Tuning a minibinder against a DUF7344 domain-containing protein

The starting design is a helical minibinder of 88 residues, modelled against a DUF7344 domain-containing protein from Haloarculaceae. The structures and outcomes here are all computed, and none is a laboratory measurement.

Target: MTPPQTVDAADLQSLTVDEIHDLLSSRYRRYTLYSLSVFTPPVTLARVADYVTEWEFGVAVDDFPDKRLEVYMALYHDHLPHLVNAGAINYDQETDTLEPGSKAAELQFELDRLRDEELQEAHKQLFTGI

Starting binder: MVEWLEPLDEIVDRIEENPDDPEKIADIIEEAYEEYPKMKNLIRYAMYAALMMVPKGDREKLYRALEERGGDIEEEIEDLREILRKMR

Backbone model:
Amino acid sequence: MTPPQTVDAADLQSLTVDEIHDLLSSRYRRYTLYSLSVFTPPVTLARVADYVTEWEFGVAVDDFPDKRLEVYMALYHDHLPHLVNAGAINYDQETDTLEPGSKAAELQFELDRLRDEELQEAHKQLFTGI
Amino acid sequence: MVEWLEPLDEIVDRIEENPDDPEKIADIIEEAYEEYPKMKNLIRYAMYAALMMVPKGDREKLYRALEERGGDIEEEIEDLREILRKMR
């Protein structure tokens, strides 16, 4: 049994609707959370960055290394703090890995809805962009 | 309140004060690793920020300065080598 990381009053409370919507307002945070369903946690930040870059730019990561690097940096500096602070993910500094956090399940319904919407929009753009 | 954000911002500020000095940048990153040896991605981020900041012609100099300091950051340096190879 793994001991809890840190437990305080905020960790024991459910996420509010406003907190869920704020957390999921960023494409990078959504794509990060999608990756934890696509890959088997724990997942390295590097692999998450590859996945997010492909979602965001629709290109082979190897052809645009500057974009991949910028995504990696934005995830670590801007987005992982939000996800960790909300309890959506746990992040292990020593192994550089992400896994679902204690509140990840609270996001799942809205996350699934947004994923379905994004997949439908991507499909429509593919056909209309021809 | 993640523990890496304030140290990261301080390290990046120090790097940005030395844009033309890969040797000094490598010193800053080595000192950061000595202070935060368990925060591997903080060190990776610092290396990436430096790589993006320096002129493209200085990227190999930065890599070599980091490589000379070697030691416990060899895995991070290898990751940087692979990225640099792709950036050409």

The binder's first and third helices lie against a helical stretch of the target, with binder Trp4, Tyr45 and Tyr48 covering the target's surface from Leu69 to Pro81. On one side, the loop entering the third helix meets target Gln93 and Glu94. On the other, the fifth helix reaches target Asp62 and Pro65. This design is the current lead as we begin.

The first candidate has valine in place of Ile11, leucine in place of Met52 and proline in place of Ile83. It is predicted to engage the target far worse than the current lead. Position 11 makes no steady contact either way, and Leu52 adds target Asp66 and Glu70 to methionine's contact with Leu69. Pro83 gives up Leu69 and may distort the fifth helix, though the mutations cannot be judged separately here.

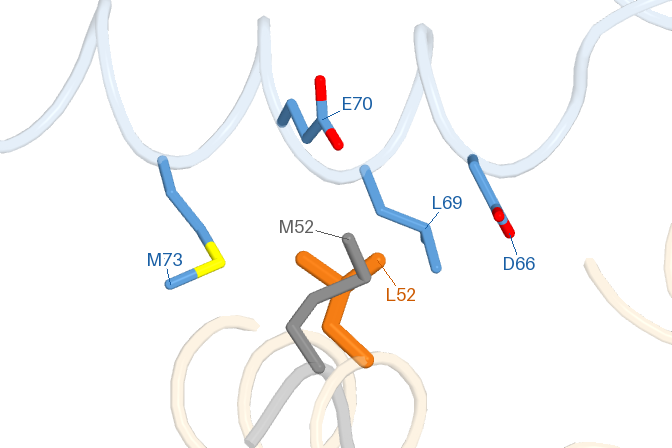
Leucine in place of Met52 near target Asp66, Leu69 and Glu70, with the old side chain gray, the new one orange and target residues blue. Throughout, dashed lines are the polar contacts of just the one model drawn; only those that persist from model to model count as bonds in the text.

Aspartate in place of Leu5, glycine in place of Lys86 and leucine in place of Met87 are predicted to be highly detrimental. No reliable pose emerges. Leu5 had rested on target His77, Lys86 had paired with Asp62, and Met87 had covered Pro65 and Asp66, so both ends of the interface may suffer at once.

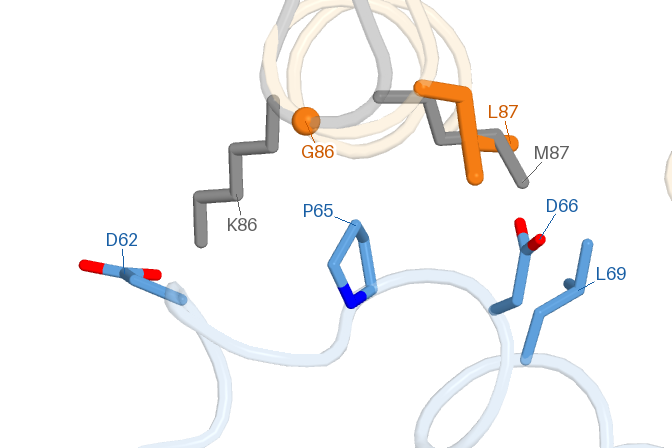
Leucine in place of Met87 and glycine in place of Lys86, near target Asp62, Pro65 and Asp66.

Serine in place of Lys38, glycine in place of Asn41 and serine in place of Met52 improve predicted binding. The salt bridge to target Glu94 goes, as do asparagine's hydrogen bonds to Tyr72, Tyr91 and Asp96, and Ser52 only grazes Leu69. In exchange, binder Ser38 and Lys40 form backbone-to-backbone hydrogen bonds with target Glu94 and Gln93, respectively. Smaller side chains may let the two backbones meet. All three mutations carry into the current lead.

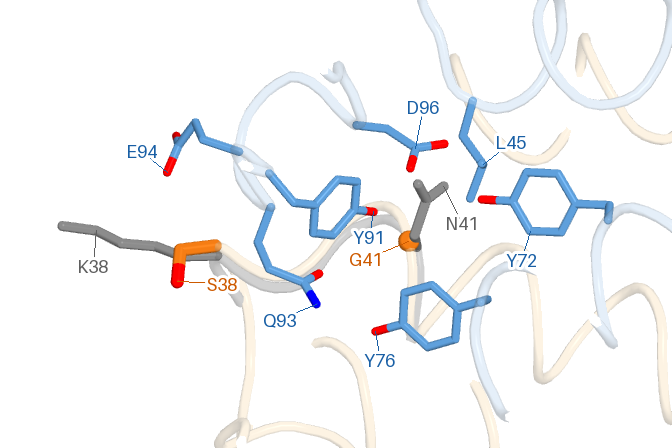
Glycine in place of Asn41 and serine in place of Lys38, near target Tyr72, Gln93, Glu94 and Asp96.

Next come leucine in place of Lys40, phenylalanine in place of Leu42 and glutamine in place of Arg44. This candidate is expected to bind much more weakly than the current lead. The binder shifts, with Phe42 settling on target Leu69, Tyr72 and Met73. That new packing apparently cannot replace the backbone bonds to target Gln93 and Glu94 or Arg44's salt bridge to Asp96.

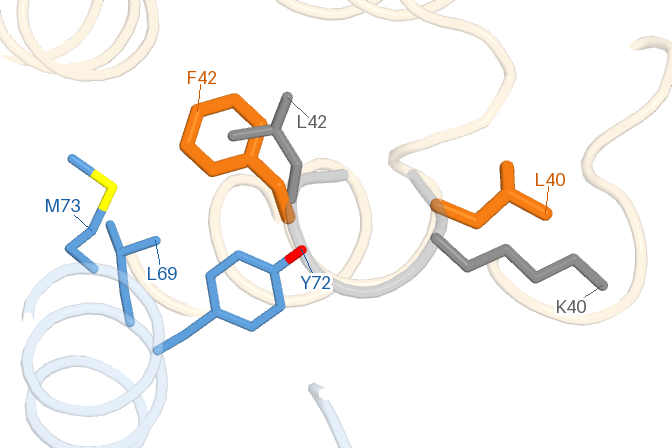
Phenylalanine in place of Leu42 and leucine in place of Lys40, with the old binder laid onto the new pose by target Leu69, Tyr72 and Met73.

With aspartate in place of Glu3, tyrosine in place of Leu5 and threonine in place of Arg59, modelled engagement is worse. Tyr5 covers target His77 and Pro81 as leucine did, and the other two positions lose only glancing contacts. The cost may lie with binder Trp4, which loses its hydrogen bond to the backbone of target Tyr76.

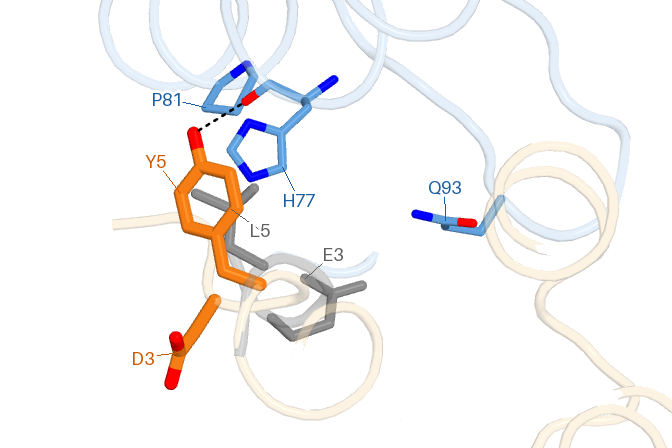
Tyrosine in place of Leu5 and aspartate in place of Glu3, near target His77, Pro81 and Gln93.

Phenylalanine in place of Leu5, glutamine in place of Met39 and asparagine in place of Lys40 are predicted to do considerable harm. Phe5 keeps leucine's partners and Asn40 adds a hydrogen bond to target Glu94's backbone, but Gln39 has little hold on Gln93. Binder Trp4 again loses its hydrogen bond, hinting that a ring at position 5 disturbs its neighbour.

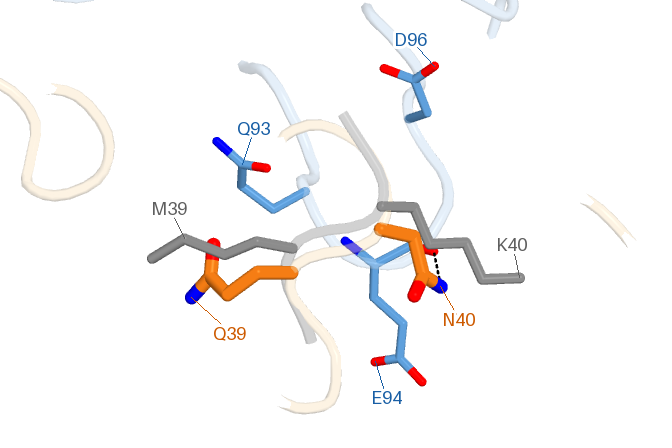
Asparagine in place of Lys40 and glutamine in place of Met39, near target Gln93 and Glu94.

Introducing alanine in place of Gly41, phenylalanine in place of Leu42 and valine in place of Ile83 severely impairs predicted binding. Ala41 presses on target Tyr76, Gln93 and Asp96, which glycine only brushed, and Phe42 adds a backbone bond to Gln93. Meanwhile, the shorter Val83 scarcely reaches target Leu69, and binder Trp4's hydrogen bond disappears. Crowding around position 41 is one possible explanation.

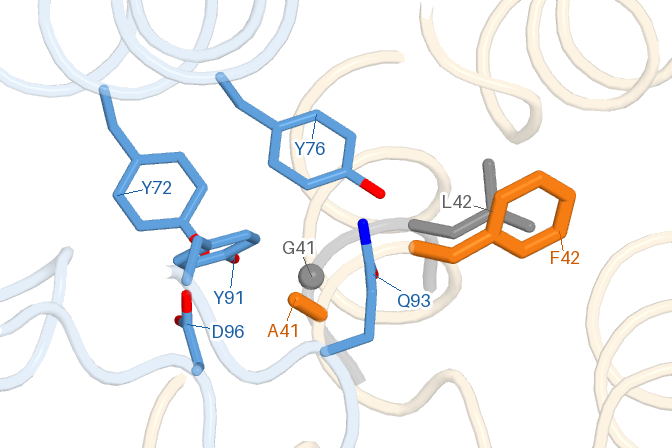
Alanine in place of Gly41 and phenylalanine in place of Leu42, near target Tyr76, Gln93 and Asp96.

A candidate with only leucine in place of Ser52 is expected to bind more strongly. Where serine skimmed target Leu69 and Met73, leucine lies against Leu69 and Asp66, probably burying more nonpolar surface. This suggests that the first candidate's loss came from its other mutations. Leu52 joins the current lead, whose model also shows binder Arg59 paired with target Asp66 and Gly41's backbone bonded to Gln93.

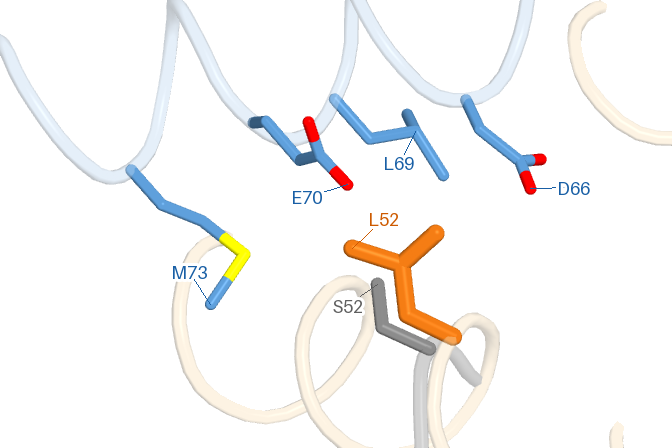
Leucine in place of Ser52, near target Asp66, Leu69 and Met73.

With alanine in place of Arg44, phenylalanine in place of Tyr45 and alanine in place of Ile83, predicted engagement is far worse. The binder finds no dependable placement. The alanines remove the side chains that met target Asp96, Tyr72 and Leu69, while Phe45 lacks only the hydroxyl of the ring that lay on Met73, Tyr76 and His77. Which change matters most is unresolved.

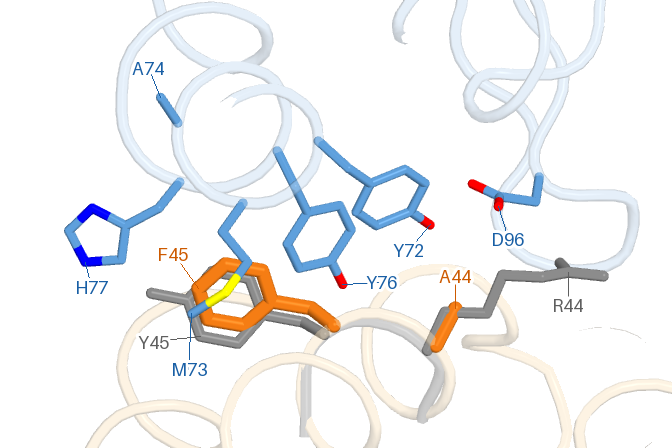
Phenylalanine in place of Tyr45 and alanine in place of Arg44, laid onto the earlier pose by target Tyr72, Tyr76 and Asp96.

Arginine in place of Gly41, on its own, is predicted to be strongly detrimental. It contacts target Tyr76, Gln93 and Asp96 and hydrogen-bonds to the backbone of Gln93 and Glu94, while binder Lys40 gains a salt bridge to Glu94. But binder Ser38 and Lys40 lose their backbone pairing, as though the long side chain props the loops apart.

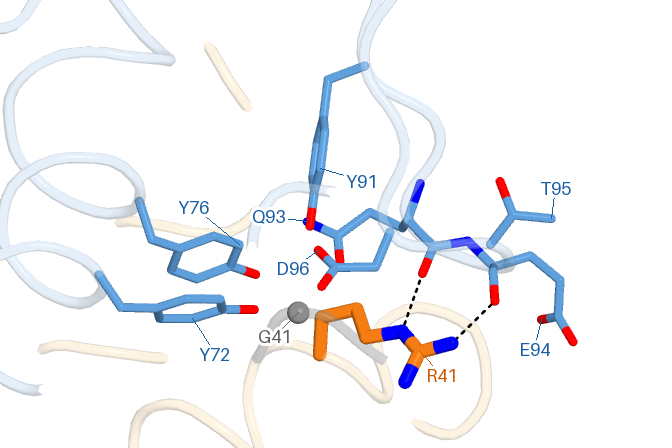
Arginine in place of Gly41, near target Tyr76, Gln93, Glu94 and Asp96.

Phenylalanine in place of Leu8, leucine in place of Met39 and leucine in place of Tyr45 greatly impair modelled binding. Phe8 trades target Tyr76 for His77, Leu39 keeps Gln93, and Leu45 trades His77 for Tyr72. Binder Lys86 also loses its salt bridge to target Asp62, so changes in the central packing may reach the edge.

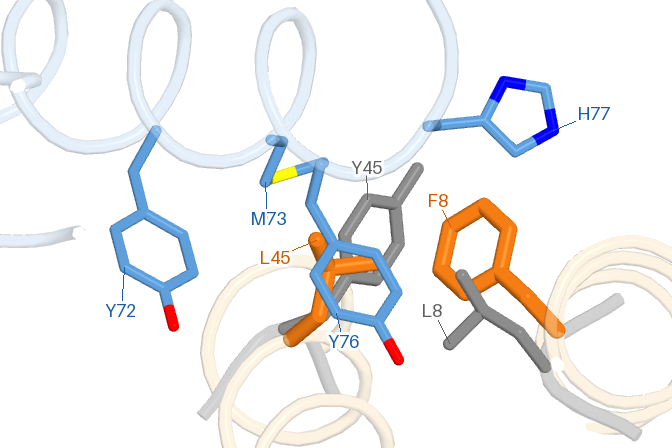
Leucine in place of Tyr45 and phenylalanine in place of Leu8, near target Met73, Tyr76 and His77.

Another candidate has phenylalanine in place of Leu8, isoleucine in place of Arg59 and aspartate in place of Lys86. It is expected to bind far more weakly. Phe8 stays on target Tyr76, but the salt bridges to Asp66 and Asp62 both vanish. Asp86 pairs with target Arg68 instead, apparently a poor exchange beside this acidic patch.

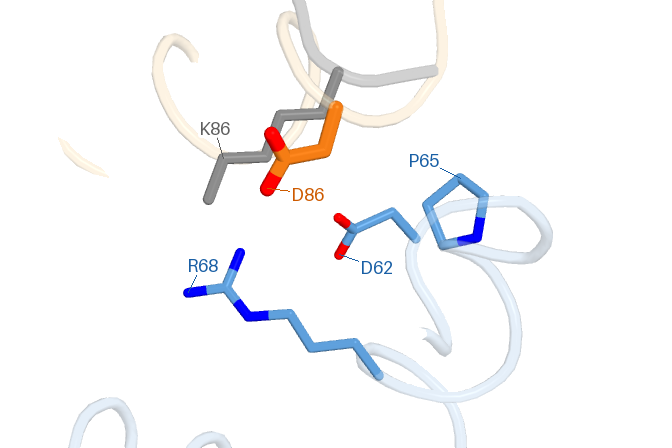
Aspartate in place of Lys86, near target Asp62, Pro65 and Arg68.

With lysine in place of Val2, arginine in place of Lys40 and serine in place of Tyr45, the target is engaged less well in the prediction. Arg40 preserves lysine's contacts. Lys2 leaves target Pro81 and Val84, and Ser45 keeps only Tyr76, so lost nonpolar packing is a plausible cause.

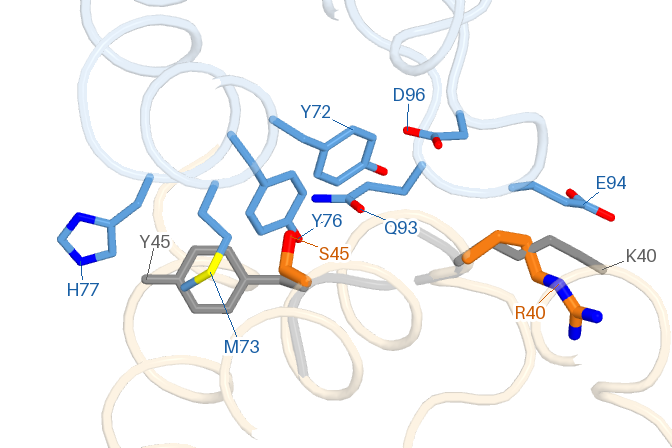
Serine in place of Tyr45 and arginine in place of Lys40, near target Tyr76, Gln93 and Glu94.

Lysine in place of Met39, tyrosine in place of Arg59 and valine in place of Met87 are predicted to be detrimental. Lys39 still meets target Gln93, but Tyr59 reduces the Asp66 salt bridge to a hydrogen bond, and Val87 retains Pro65 without Asp66 or Leu69. Binder Asp9 also loses its bond to target His77. New contacts with target Tyr72 and Tyr76 seem not to compensate.

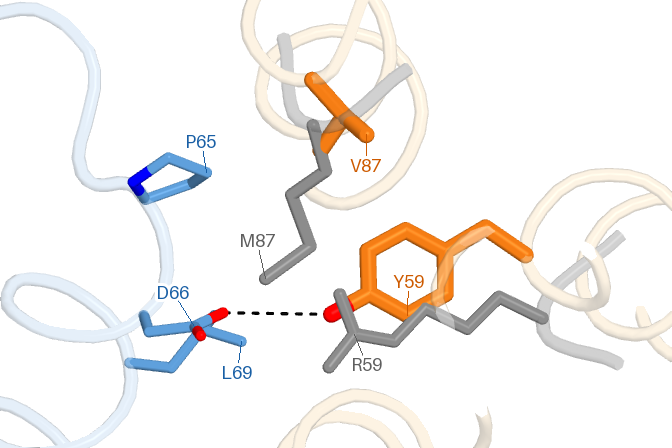
Valine in place of Met87 and tyrosine in place of Arg59, near target Pro65, Asp66 and Leu69.

Introduced alone, methionine in place of Gly41 sharply impairs predicted binding. It rests on target Tyr76 and Asp96, while the backbone pairing of binder Ser38 and Lys40 breaks, along with Arg44's salt bridge. Since a neutral side chain disrupts the pairing just as arginine does, bulk is the likelier problem than charge.

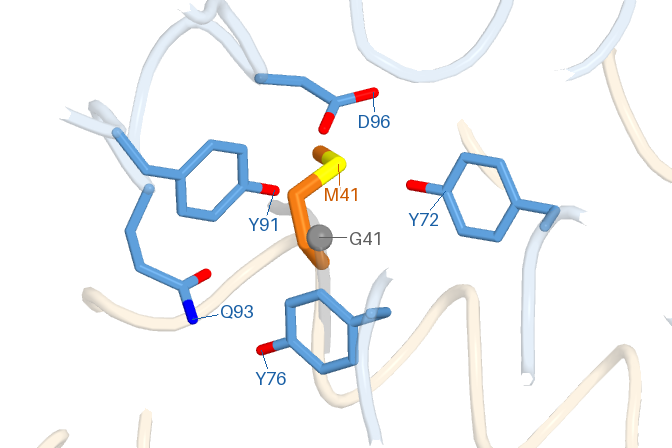
Methionine in place of Gly41, near target Tyr76, Gln93 and Asp96.

A candidate with histidine in place of Met39, phenylalanine in place of Tyr48 and phenylalanine in place of Leu52 is expected to bind much more weakly. The pose moves, leaving His39 and Phe48 without steady partners and Phe52 on target Arg68. Losing the packing that Tyr48 and Leu52 supplied around target Leu69 probably contributes.

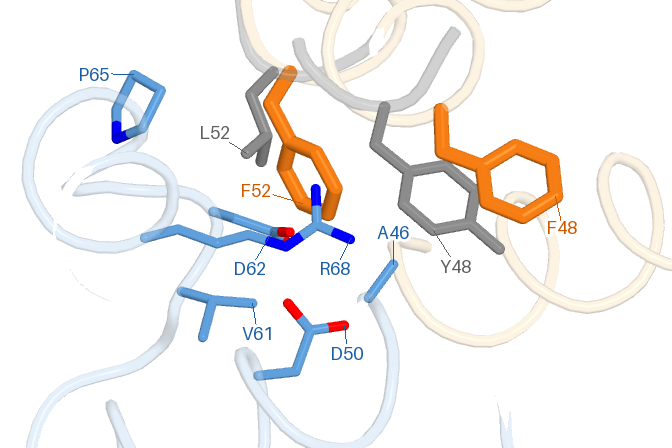
Phenylalanines in place of Leu52 and Tyr48, with the old binder laid onto the new pose by target Asp62, Pro65 and Arg68.

With just leucine in place of Tyr45, predicted engagement is far worse. Leucine keeps target Met73 and Tyr76 but misses His77, suggesting that tyrosine's broad ring and reach matter. The contacts do not explain why the candidate containing Ser45 lost less.

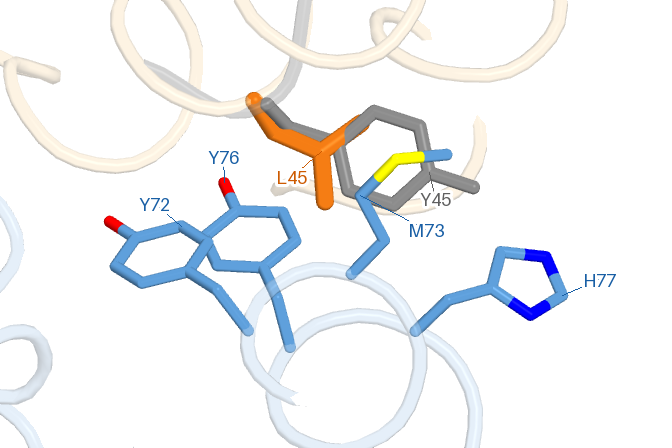
Leucine in place of Tyr45, near target Met73, Tyr76 and His77.

The best design overall has serine in place of Lys38, glycine in place of Asn41 and leucine in place of Met52. Its modelled interface is confident, and it is predicted to bind far better than the start.

Final binder: MVEWLEPLDEIVDRIEENPDDPEKIADIIEEAYEEYPSMKGLIRYAMYAALLMVPKGDREKLYRALEERGGDIEEEIEDLREILRKMR

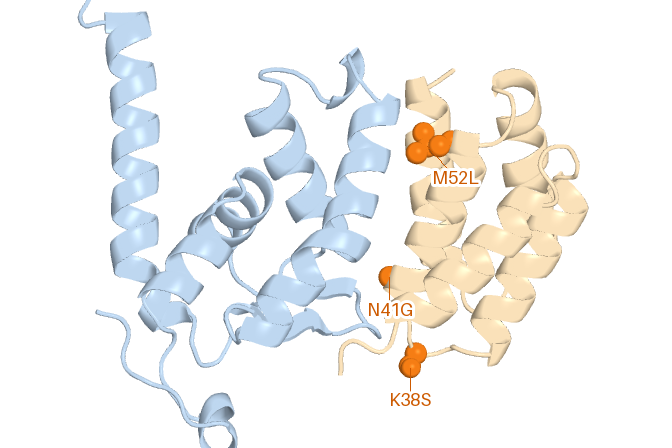
The final complex, with the target pale blue, the binder pale orange and the side chains that differ from the start as orange spheres.

The predictions favor a binder that covers the target's helical face and brings its own backbone close to target Gln93 and Glu94. The clearest preferences, each tested alone, are glycine at binder position 41 over arginine or methionine, tyrosine over leucine at 45, and leucine over serine at 52. Ser38 takes part in the backbone pairing, although its benefit was never isolated.

The rest is inferred from contacts and combined mutations. The predictions favor keeping binder Trp4 bonded to target Tyr76, Tyr48 spread across Leu69, Tyr72 and Met73, and aliphatic side chains at binder positions 2, 5, 8, 39, 42, 83 and 87. They also favor positive charges at binder positions 44, 59 and 86, facing target Asp96, Asp66 and Asp62. They disfavor bulk at 41, proline in the fifth helix, and extra side-chain contacts that come at the expense of the backbone hydrogen bonds.